# Shaping a minibinder against a bdelloid Ig-like protein

This site poses a problem of mixed chemistry. The target, an Ig-like domain-containing protein from Bdelloidea, presents leucines and isoleucines among acids, amides and a histidine. A binder has to cover the greasy side chains without stranding their polar neighbors away from water.

Target sequence: MFWTFFISFLLIITTSSSHIDINDENKPIIEALNTNVTVTSGHKAILICTFDSTNNDLSLSSSHQLIWIRQNYESNNADSLLAHNQDLLISDYRLIVQRTDTFYSLTITDVNIDDEGIYACEVNTQPPQKAFVHLYVQAQLESKALVHPEF

Starting 70-residue minibinder: LKRKSDRPYTEAERKLLGVLAFYAEQAIERGDEEAARILIELYKEVYEDPTEENKRKARRYLIKYWRKPQ

Co-folded model of the target and the binder:
Amino acid sequence: MFWTFFISFLLIITTSSSHIDINDENKPIIEALNTNVTVTSGHKAILICTFDSTNNDLSLSSSHQLIWIRQNYESNNADSLLAHNQDLLISDYRLIVQRTDTFYSLTITDVNIDDEGIYACEVNTQPPQKAFVHLYVQAQLESKALVHPEF
Amino acid sequence: LKRKSDRPYTEAERKLLGVLAFYAEQAIERGDEEAARILIELYKEVYEDPTEENKRKARRYLIKYWRKPQ
Repeated sequence: MFWTFFISFLLIITTSSSHIDINDENKPIIEALNTNVTVTSGHKAILICTFDSTNNDLSLSSSHQLIWIRQNYESNNADSLLAHNQDLLISDYRLIVQRTDTFYSLTITDVNIDDEGIYACEVNTQPPQKAFVHLYVQAQLESKALVHPEF
Repeated sequence: LKRKSDRPYTEAERKLLGVLAFYAEQAIERGDEEAARILIELYKEVYEDPTEENKRKARRYLIKYWRKPQ
């Protein structure tokens, strides 16, 4: 009799533990600070995701991993993995990734028109959660580059 | 494992190798033998010859593994 109670209790605890996880009480753990970022070419773009810390059980820990992804608009299956946690996984000196307890950011210096697109930050919760940032790149101020004809 | 070149790894290459090893170990611990085998093979390919194709292939599979239901 005691062993059957112990086994049933253990099974209930394990299944209840996964069901009473964070998902029942909270908004998304991760969200974009700004879902749309507009920057002038040659300037710096800062893409930022923030974490909801209203529940200490939901705060990021060493067991949670984060990635930055760039969606490939031309190919449905060719998303680019840019960063894992604080580590940049591609050779692009313009990119700086930063992870703190409160935010996860991707900075692109000397932005060009080819950087325009959709980026995602993802956290490996179960199920995984993600937030999107649309980067729009404007051409340099062409009208200001014209010399005023003073003649 | 034998490298095709003496060129030092870039920082990005060292980080990519670390990430592949981390998830290969995770896959083994979860009993996901198929993912573990794929991640180990990708690790070997990048370790021996870090071409852009091999690095891109590894990064693509990491996304697939990451998004896999557990």

All structures and outcomes here are computed, and none has been checked by experiment. Each mutant is built from and compared with the reference, meaning the best design so far. Substitutions are always in the binder.

## 1. W66F and Q70I

W66F with Q70I increases predicted affinity, and this mutant becomes the reference. On helix 3, phenylalanine loses tryptophan's hydrogen bond to target E122 but still lies against target Q65, L66, I67, E122, V123 and N124. Loop residue 70 keeps its hydrogen bond to target Q126, which runs through backbone. The smaller ring may fit more comfortably, though either substitution could be responsible.

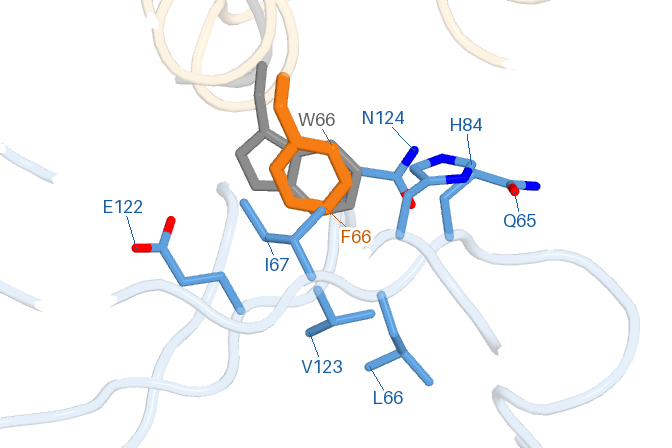
W66F among target Q65, I67, E122 and N124, with the old side chain gray, the new one orange and target residues blue. Each close-up shows one of several predicted models, with close polar atoms joined by dashes; the discussion ignores those that don't recur across predictions.

## 2. F22S and L62R

Predicted affinity decreases sharply with F22S and L62R. In the reference, F22 on helix 1 rests against target Q65, and L62 on helix 3 covers target L81. The mutant cannot be placed reliably, so its contacts are unknown. Removing a ring and putting charge beside a leucine could both be costly.

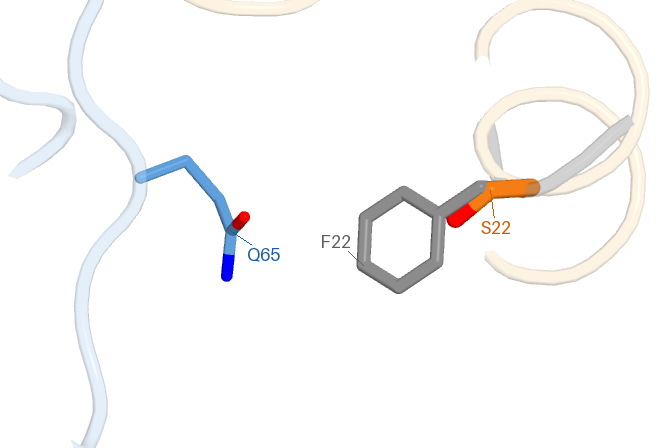
F22S near target Q65, with the mutant laid onto the reference pose.

## 3. F22N and P69N

The F22N, P69N mutant is far inferior by the score. N22 gives up the ring's contact with target Q65. Loop position 69 only grazes target Q126 before and after, but neighboring binder I70 stops nestling against it. Lost aromatic surface and a looser tail are both plausible causes.

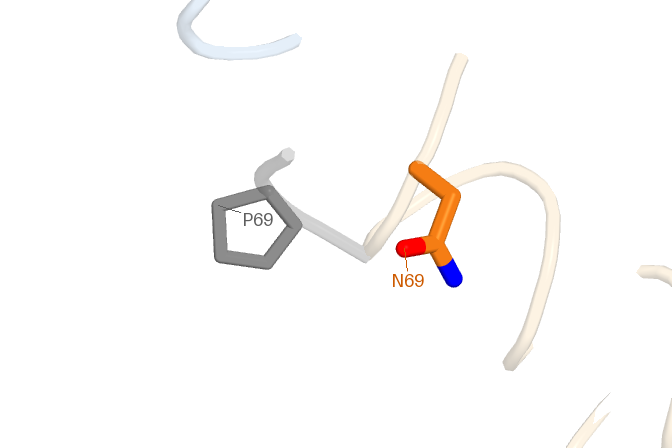
P69N, with the old binder laid onto the new pose and no target residue close enough to draw.

## 4. Y23I and F66L

Combining Y23I with F66L decreases predicted affinity. Helix 1 loses the tyrosine's hydrogen bond and packing with target H84, and leucine merely skims the site that F66 filled. Binder F22 now reaches target H84 and binder Q26 hydrogen-bonds to target Q65, apparently without making up for the lost rings.

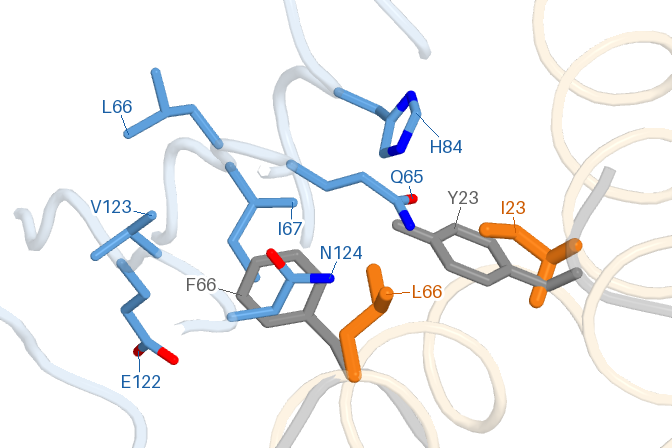
F66L and Y23I beside target Q65, I67, H84 and N124.

## 5. E29K and I70Q

E29K with I70Q is superior by the score, and both are carried forward. Position 29 on helix 1 has no lasting target contact as either residue, and the restored Q70 meets target Q126 just as isoleucine did. The contacts do not explain the gain, although added positive charge might suit this site's acids at a distance.

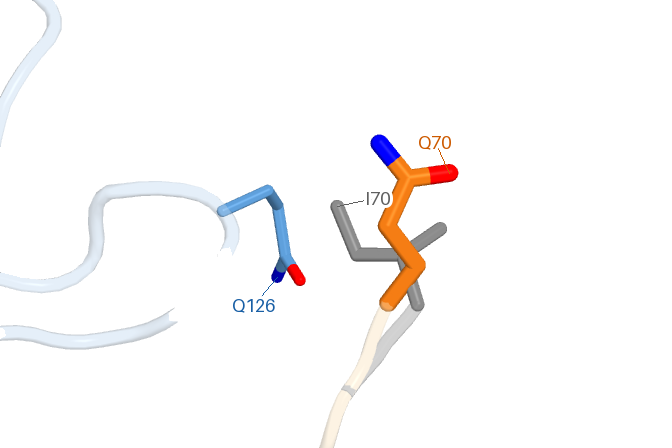
I70Q next to target Q126.

## 6. V19A and R59K

V19A plus R59K brings a large decrease in predicted affinity. On helix 1, alanine hardly reaches target H84, which valine covered. On helix 3, lysine keeps target L81 and L89 and hydrogen-bonds to the L89 backbone, but loses I90. Binder I63 also leaves target S80. Thinner packing on both helices probably outweighs the new bond.

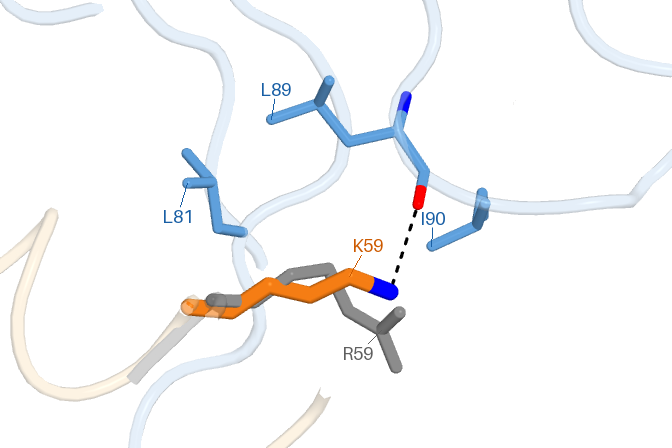
R59K against target L81, L89 and I90.

## 7. L16P and R60P

With L16P and R60P, the design is far inferior by the score. Position 16 still brushes target L89, while position 60 loses target A78. Binder A12 comes away from target L89 and I90, although hydrogen bonds appear elsewhere, including binder E52 to target S91. Proline lacks a backbone NH, so distortion of helices 1 and 3 is a likely cause.

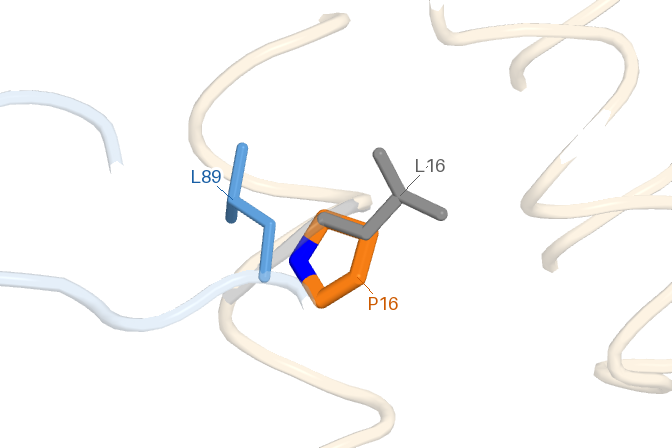
L16P beside target L89.

## 8. V19A and N54S

Predicted affinity decreases when V19A is paired with N54S. Alanine again loosens the contact with target H84, whereas position 54 on helix 3 has no stable target partner either way. This suggests that valine's bulk is useful, though N54S could affect the binder's own fold.

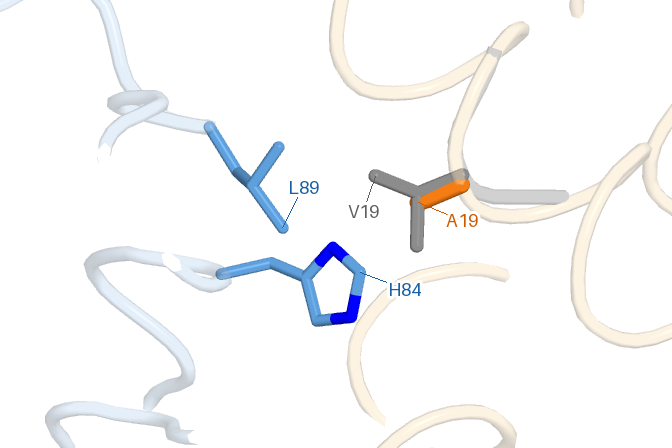
V19A near target H84 and L89.

## 9. T10S and F66L

T10S with F66L decreases predicted affinity steeply. Loop position 10 stays at the fringe of target S91. Leucine at 66 retains only target I67 from the ring's broad footprint, and binder F22 loses target Q65. The likelier culprit is F66L, since a branched side chain offers no flat face.

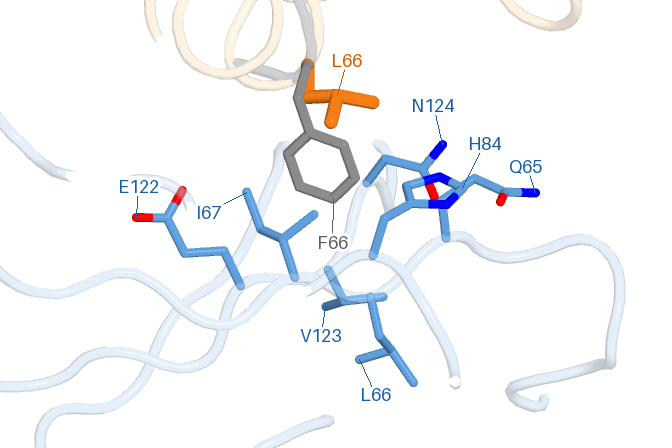
F66L amid target Q65, I67, E122, V123 and N124.

## 10. Q26V and Y65F

Q26V and Y65F together increase predicted affinity, giving a new reference. Neither position 26 on helix 1 nor position 65 on helix 3 holds a consistent target contact, before or after, so the contacts offer no explanation. Both become less polar, which might help the binder's own packing.

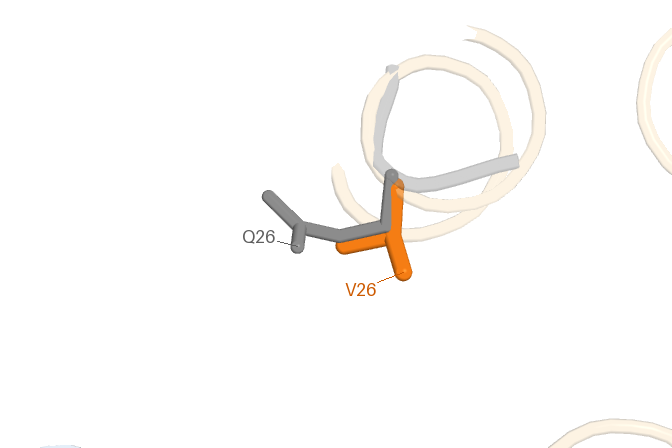
Q26V, with no target residue near enough to draw.

## 11. V19Y and R59L

The V19Y, R59L mutant is inferior by the score. Tyrosine extends beyond valine's contact with target H84, hydrogen-bonding to H84 and D87 and touching L89. Leucine at 59 keeps target L81 and L89 but falls short of I90. Losing arginine's reach may outweigh the added bonds, or the tyrosine may carry its own cost.

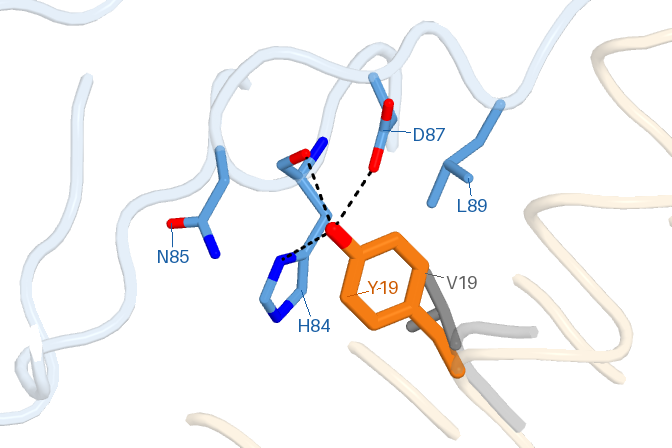
V19Y with target H84, N85, D87 and L89.

## 12. A12L and F66Y

A large decrease in predicted affinity follows A12L with F66Y. On helix 1, leucine adds target S91 to alanine's partners, L89 and I90. Y66 hydrogen-bonds to the target backbone at Q65, E122, V123 and N124 but loses target L66, and binder Q70 loses its backbone bond to target Q126. Extra bulk at either position may shift how the binder sits.

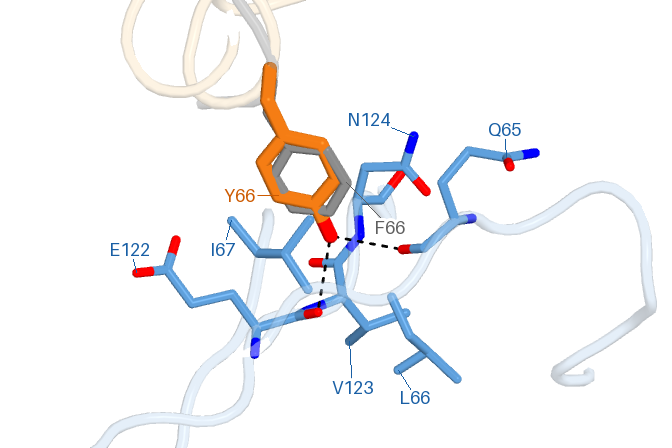
F66Y surrounded by target Q65, L66, I67, E122, V123 and N124.

## 13. R60V and I63Y

R60V with I63Y proves inferior by the score. Valine sits closer against target A78 than arginine did. Nearby on helix 3, tyrosine trades target S80 and L81 for I67 and a hydrogen bond to E122. Binder R67 loses its salt bridges to target D79 and E122, suggesting that the ring crowds it out.

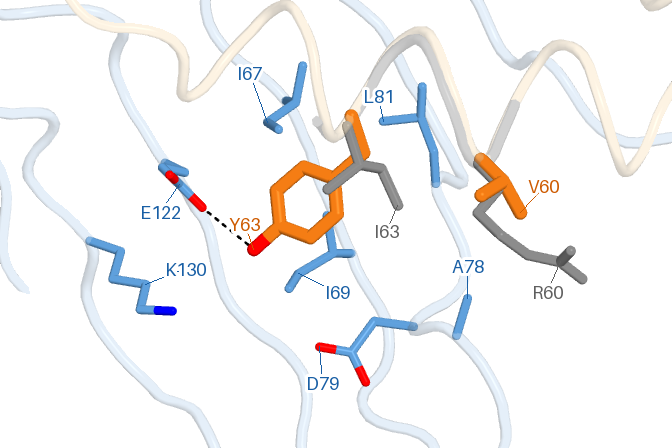
I63Y and R60V near target I67, I69, A78, D79 and E122.

## 14. I63F and F66L

Predicted affinity decreases greatly with I63F and F66L. The reference sets I63 against target I69, D79, S80 and L81, with F66 in the adjoining site. No dependable binding arrangement emerges for the mutant. Aliphatic and aromatic side chains apparently cannot trade places here.

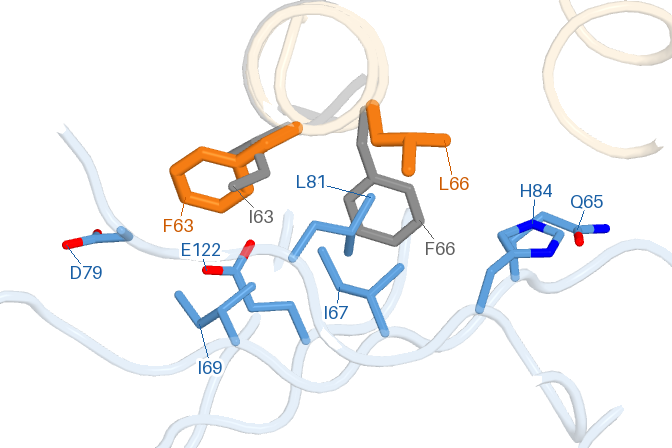
I63F and F66L with target I67, I69, D79, L81 and E122.

## 15. D6G and R60E

D6G plus R60E leaves predicted affinity essentially unchanged, and the reference stays. Loop position 6 has no regular target contact, and position 60 exchanges a glancing touch on target A78 for one on D79. Tolerance of a charge reversal suggests that this side chain is peripheral.

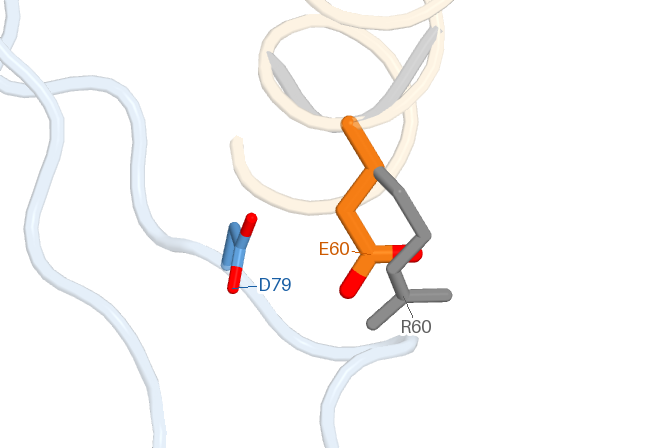
R60E near target D79, with the old binder laid onto the new pose.

## 16. R59Y and F66M

By the score, R59Y with F66M is far inferior. Y59 preserves contact with target L81, L89 and I90 and adds a hydrogen bond to the L89 backbone. Methionine holds target Q65 and I67 but loses L66 and the E122 to N124 stretch. A flexible chain seems a poor substitute for the ring, though losing arginine's charge may also matter.

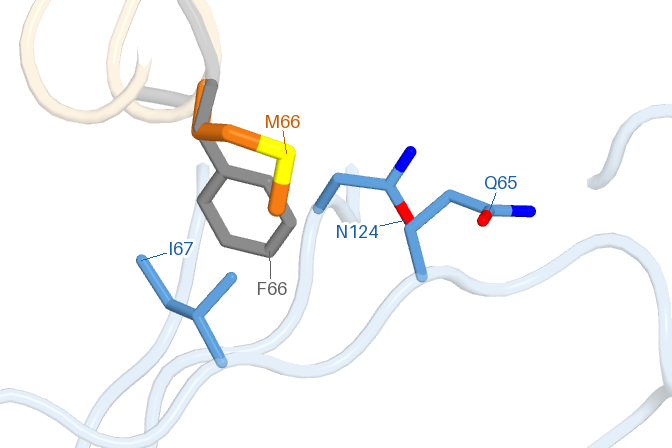
F66M beside target Q65, I67 and N124, with the old binder laid onto the new pose.

## 17. R59I and F66V

R59I and F66V together cause a steep decrease in predicted affinity. The modelled complex is too uncertain to read new contacts from. Short, beta-branched residues probably cannot match R59's span from target L81 to I90 or F66's from target Q65 to N124, and they also favor helices less.

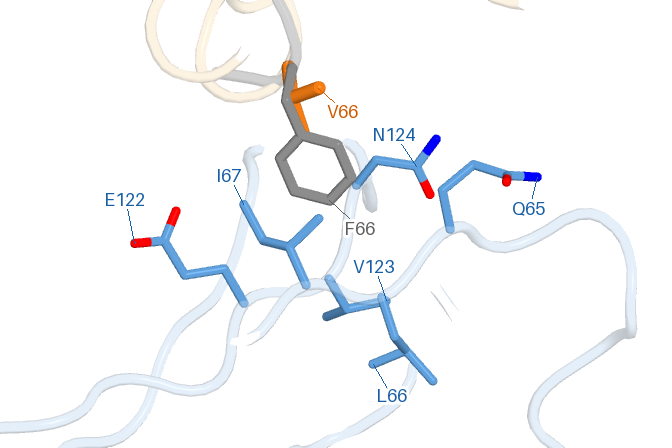
F66V with target Q65, L66, I67, E122, V123 and N124.

## 18. Y23W and I63F

The Y23W, I63F mutant is far inferior by the score. Tryptophan keeps a hydrogen bond to target H84 and adds contact with Q65. F63 gains target I67 but leaves D79 and L81. The salt bridge to target D79 passes from binder R67 to R59, and binder Q70 loses its bond to target Q126. The larger residues seem to displace their neighbors.

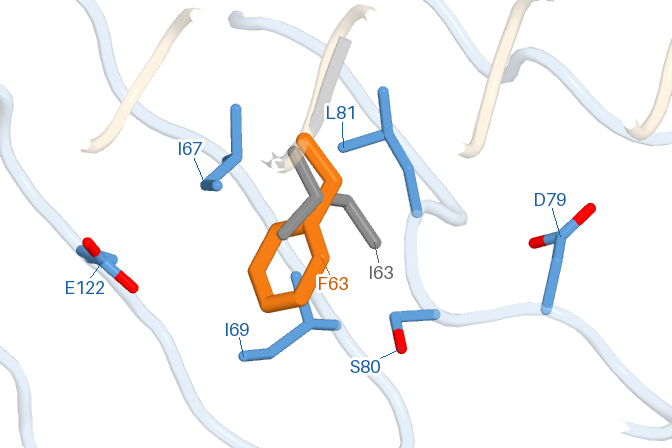
I63F among target I67, I69, D79, S80 and L81.

## 19. I63W and F66Y

I63W with F66Y decreases predicted affinity heavily. Tryptophan hydrogen-bonds to target E122 but gives up S80 and L81, while Y66 again bonds to the target backbone and loses target L66. Binder R67 loses its bridge to target D79, and binder Q70 its bond to target Q126. Overfilling is a reasonable reading.

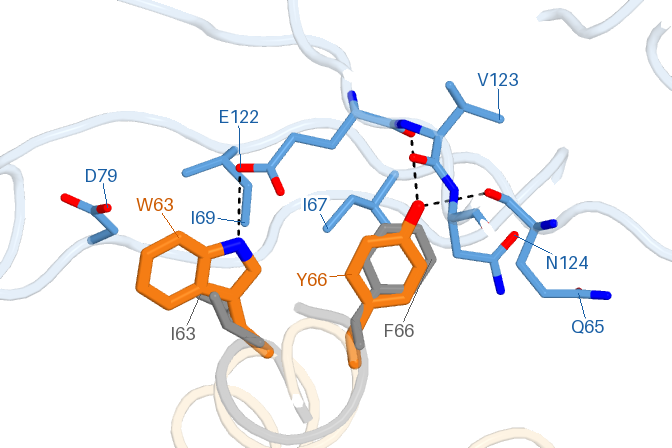
F66Y and I63W beside target Q65, I67, I69, D79 and E122.

## The resulting design

The best design overall is mutant 10, which carries Q26V, E29K, Y65F and W66F. It is far superior to the start by the score, and its interface is predicted with confidence.

Final sequence: LKRKSDRPYTEAERKLLGVLAFYAEVAIKRGDEEAARILIELYKEVYEDPTEENKRKARRYLIKFFRKPQ

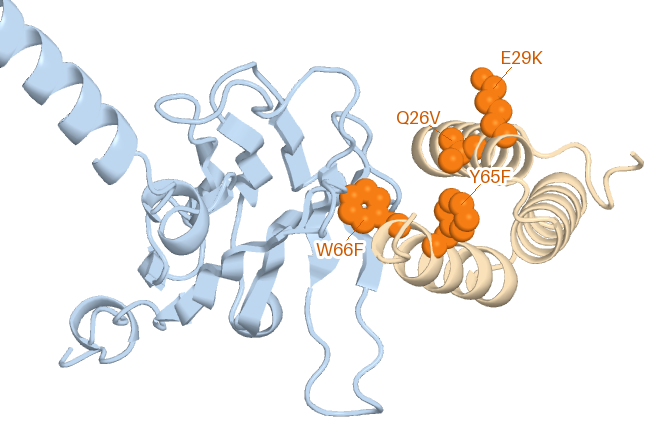
The final complex, with the target pale blue, the binder pale orange and side chains that differ from the start as orange spheres.

## What this target wants

The predictions favor an interface centered on binder helix 3. Position 66 prefers phenylalanine, lying between target Q65 to I67 and E122 to N124. Position 63 prefers compact isoleucine against target I69 and L81, with binder L62 alongside. Binder R59 supplies a long side chain across target L81, L89 and I90, and binder R67 supplies positive charge for target D79 and E122.

On helix 1, the favored arrangement sets small A12 against target L89 and I90, cationic K15 against target D87, V19 and hydrogen-bonding Y23 against target H84, and aromatic F22 against target Q65. In the tail, Q70 holds target Q126 through a backbone hydrogen bond.

The predictions disfavor mutants with aliphatic residues, methionine or tyrosine at 66, aromatics at 63, small polar residues at 22, alanine at 19, replacements for R59, or prolines within helices. Because substitutions came in pairs, each preference is an inference, firmest where it recurs. Extra hydrogen bonds repeatedly fail to rescue disturbed packing, so the predictions favor preserving the snug core and exploring positions outside it, such as 26, 29 and 65.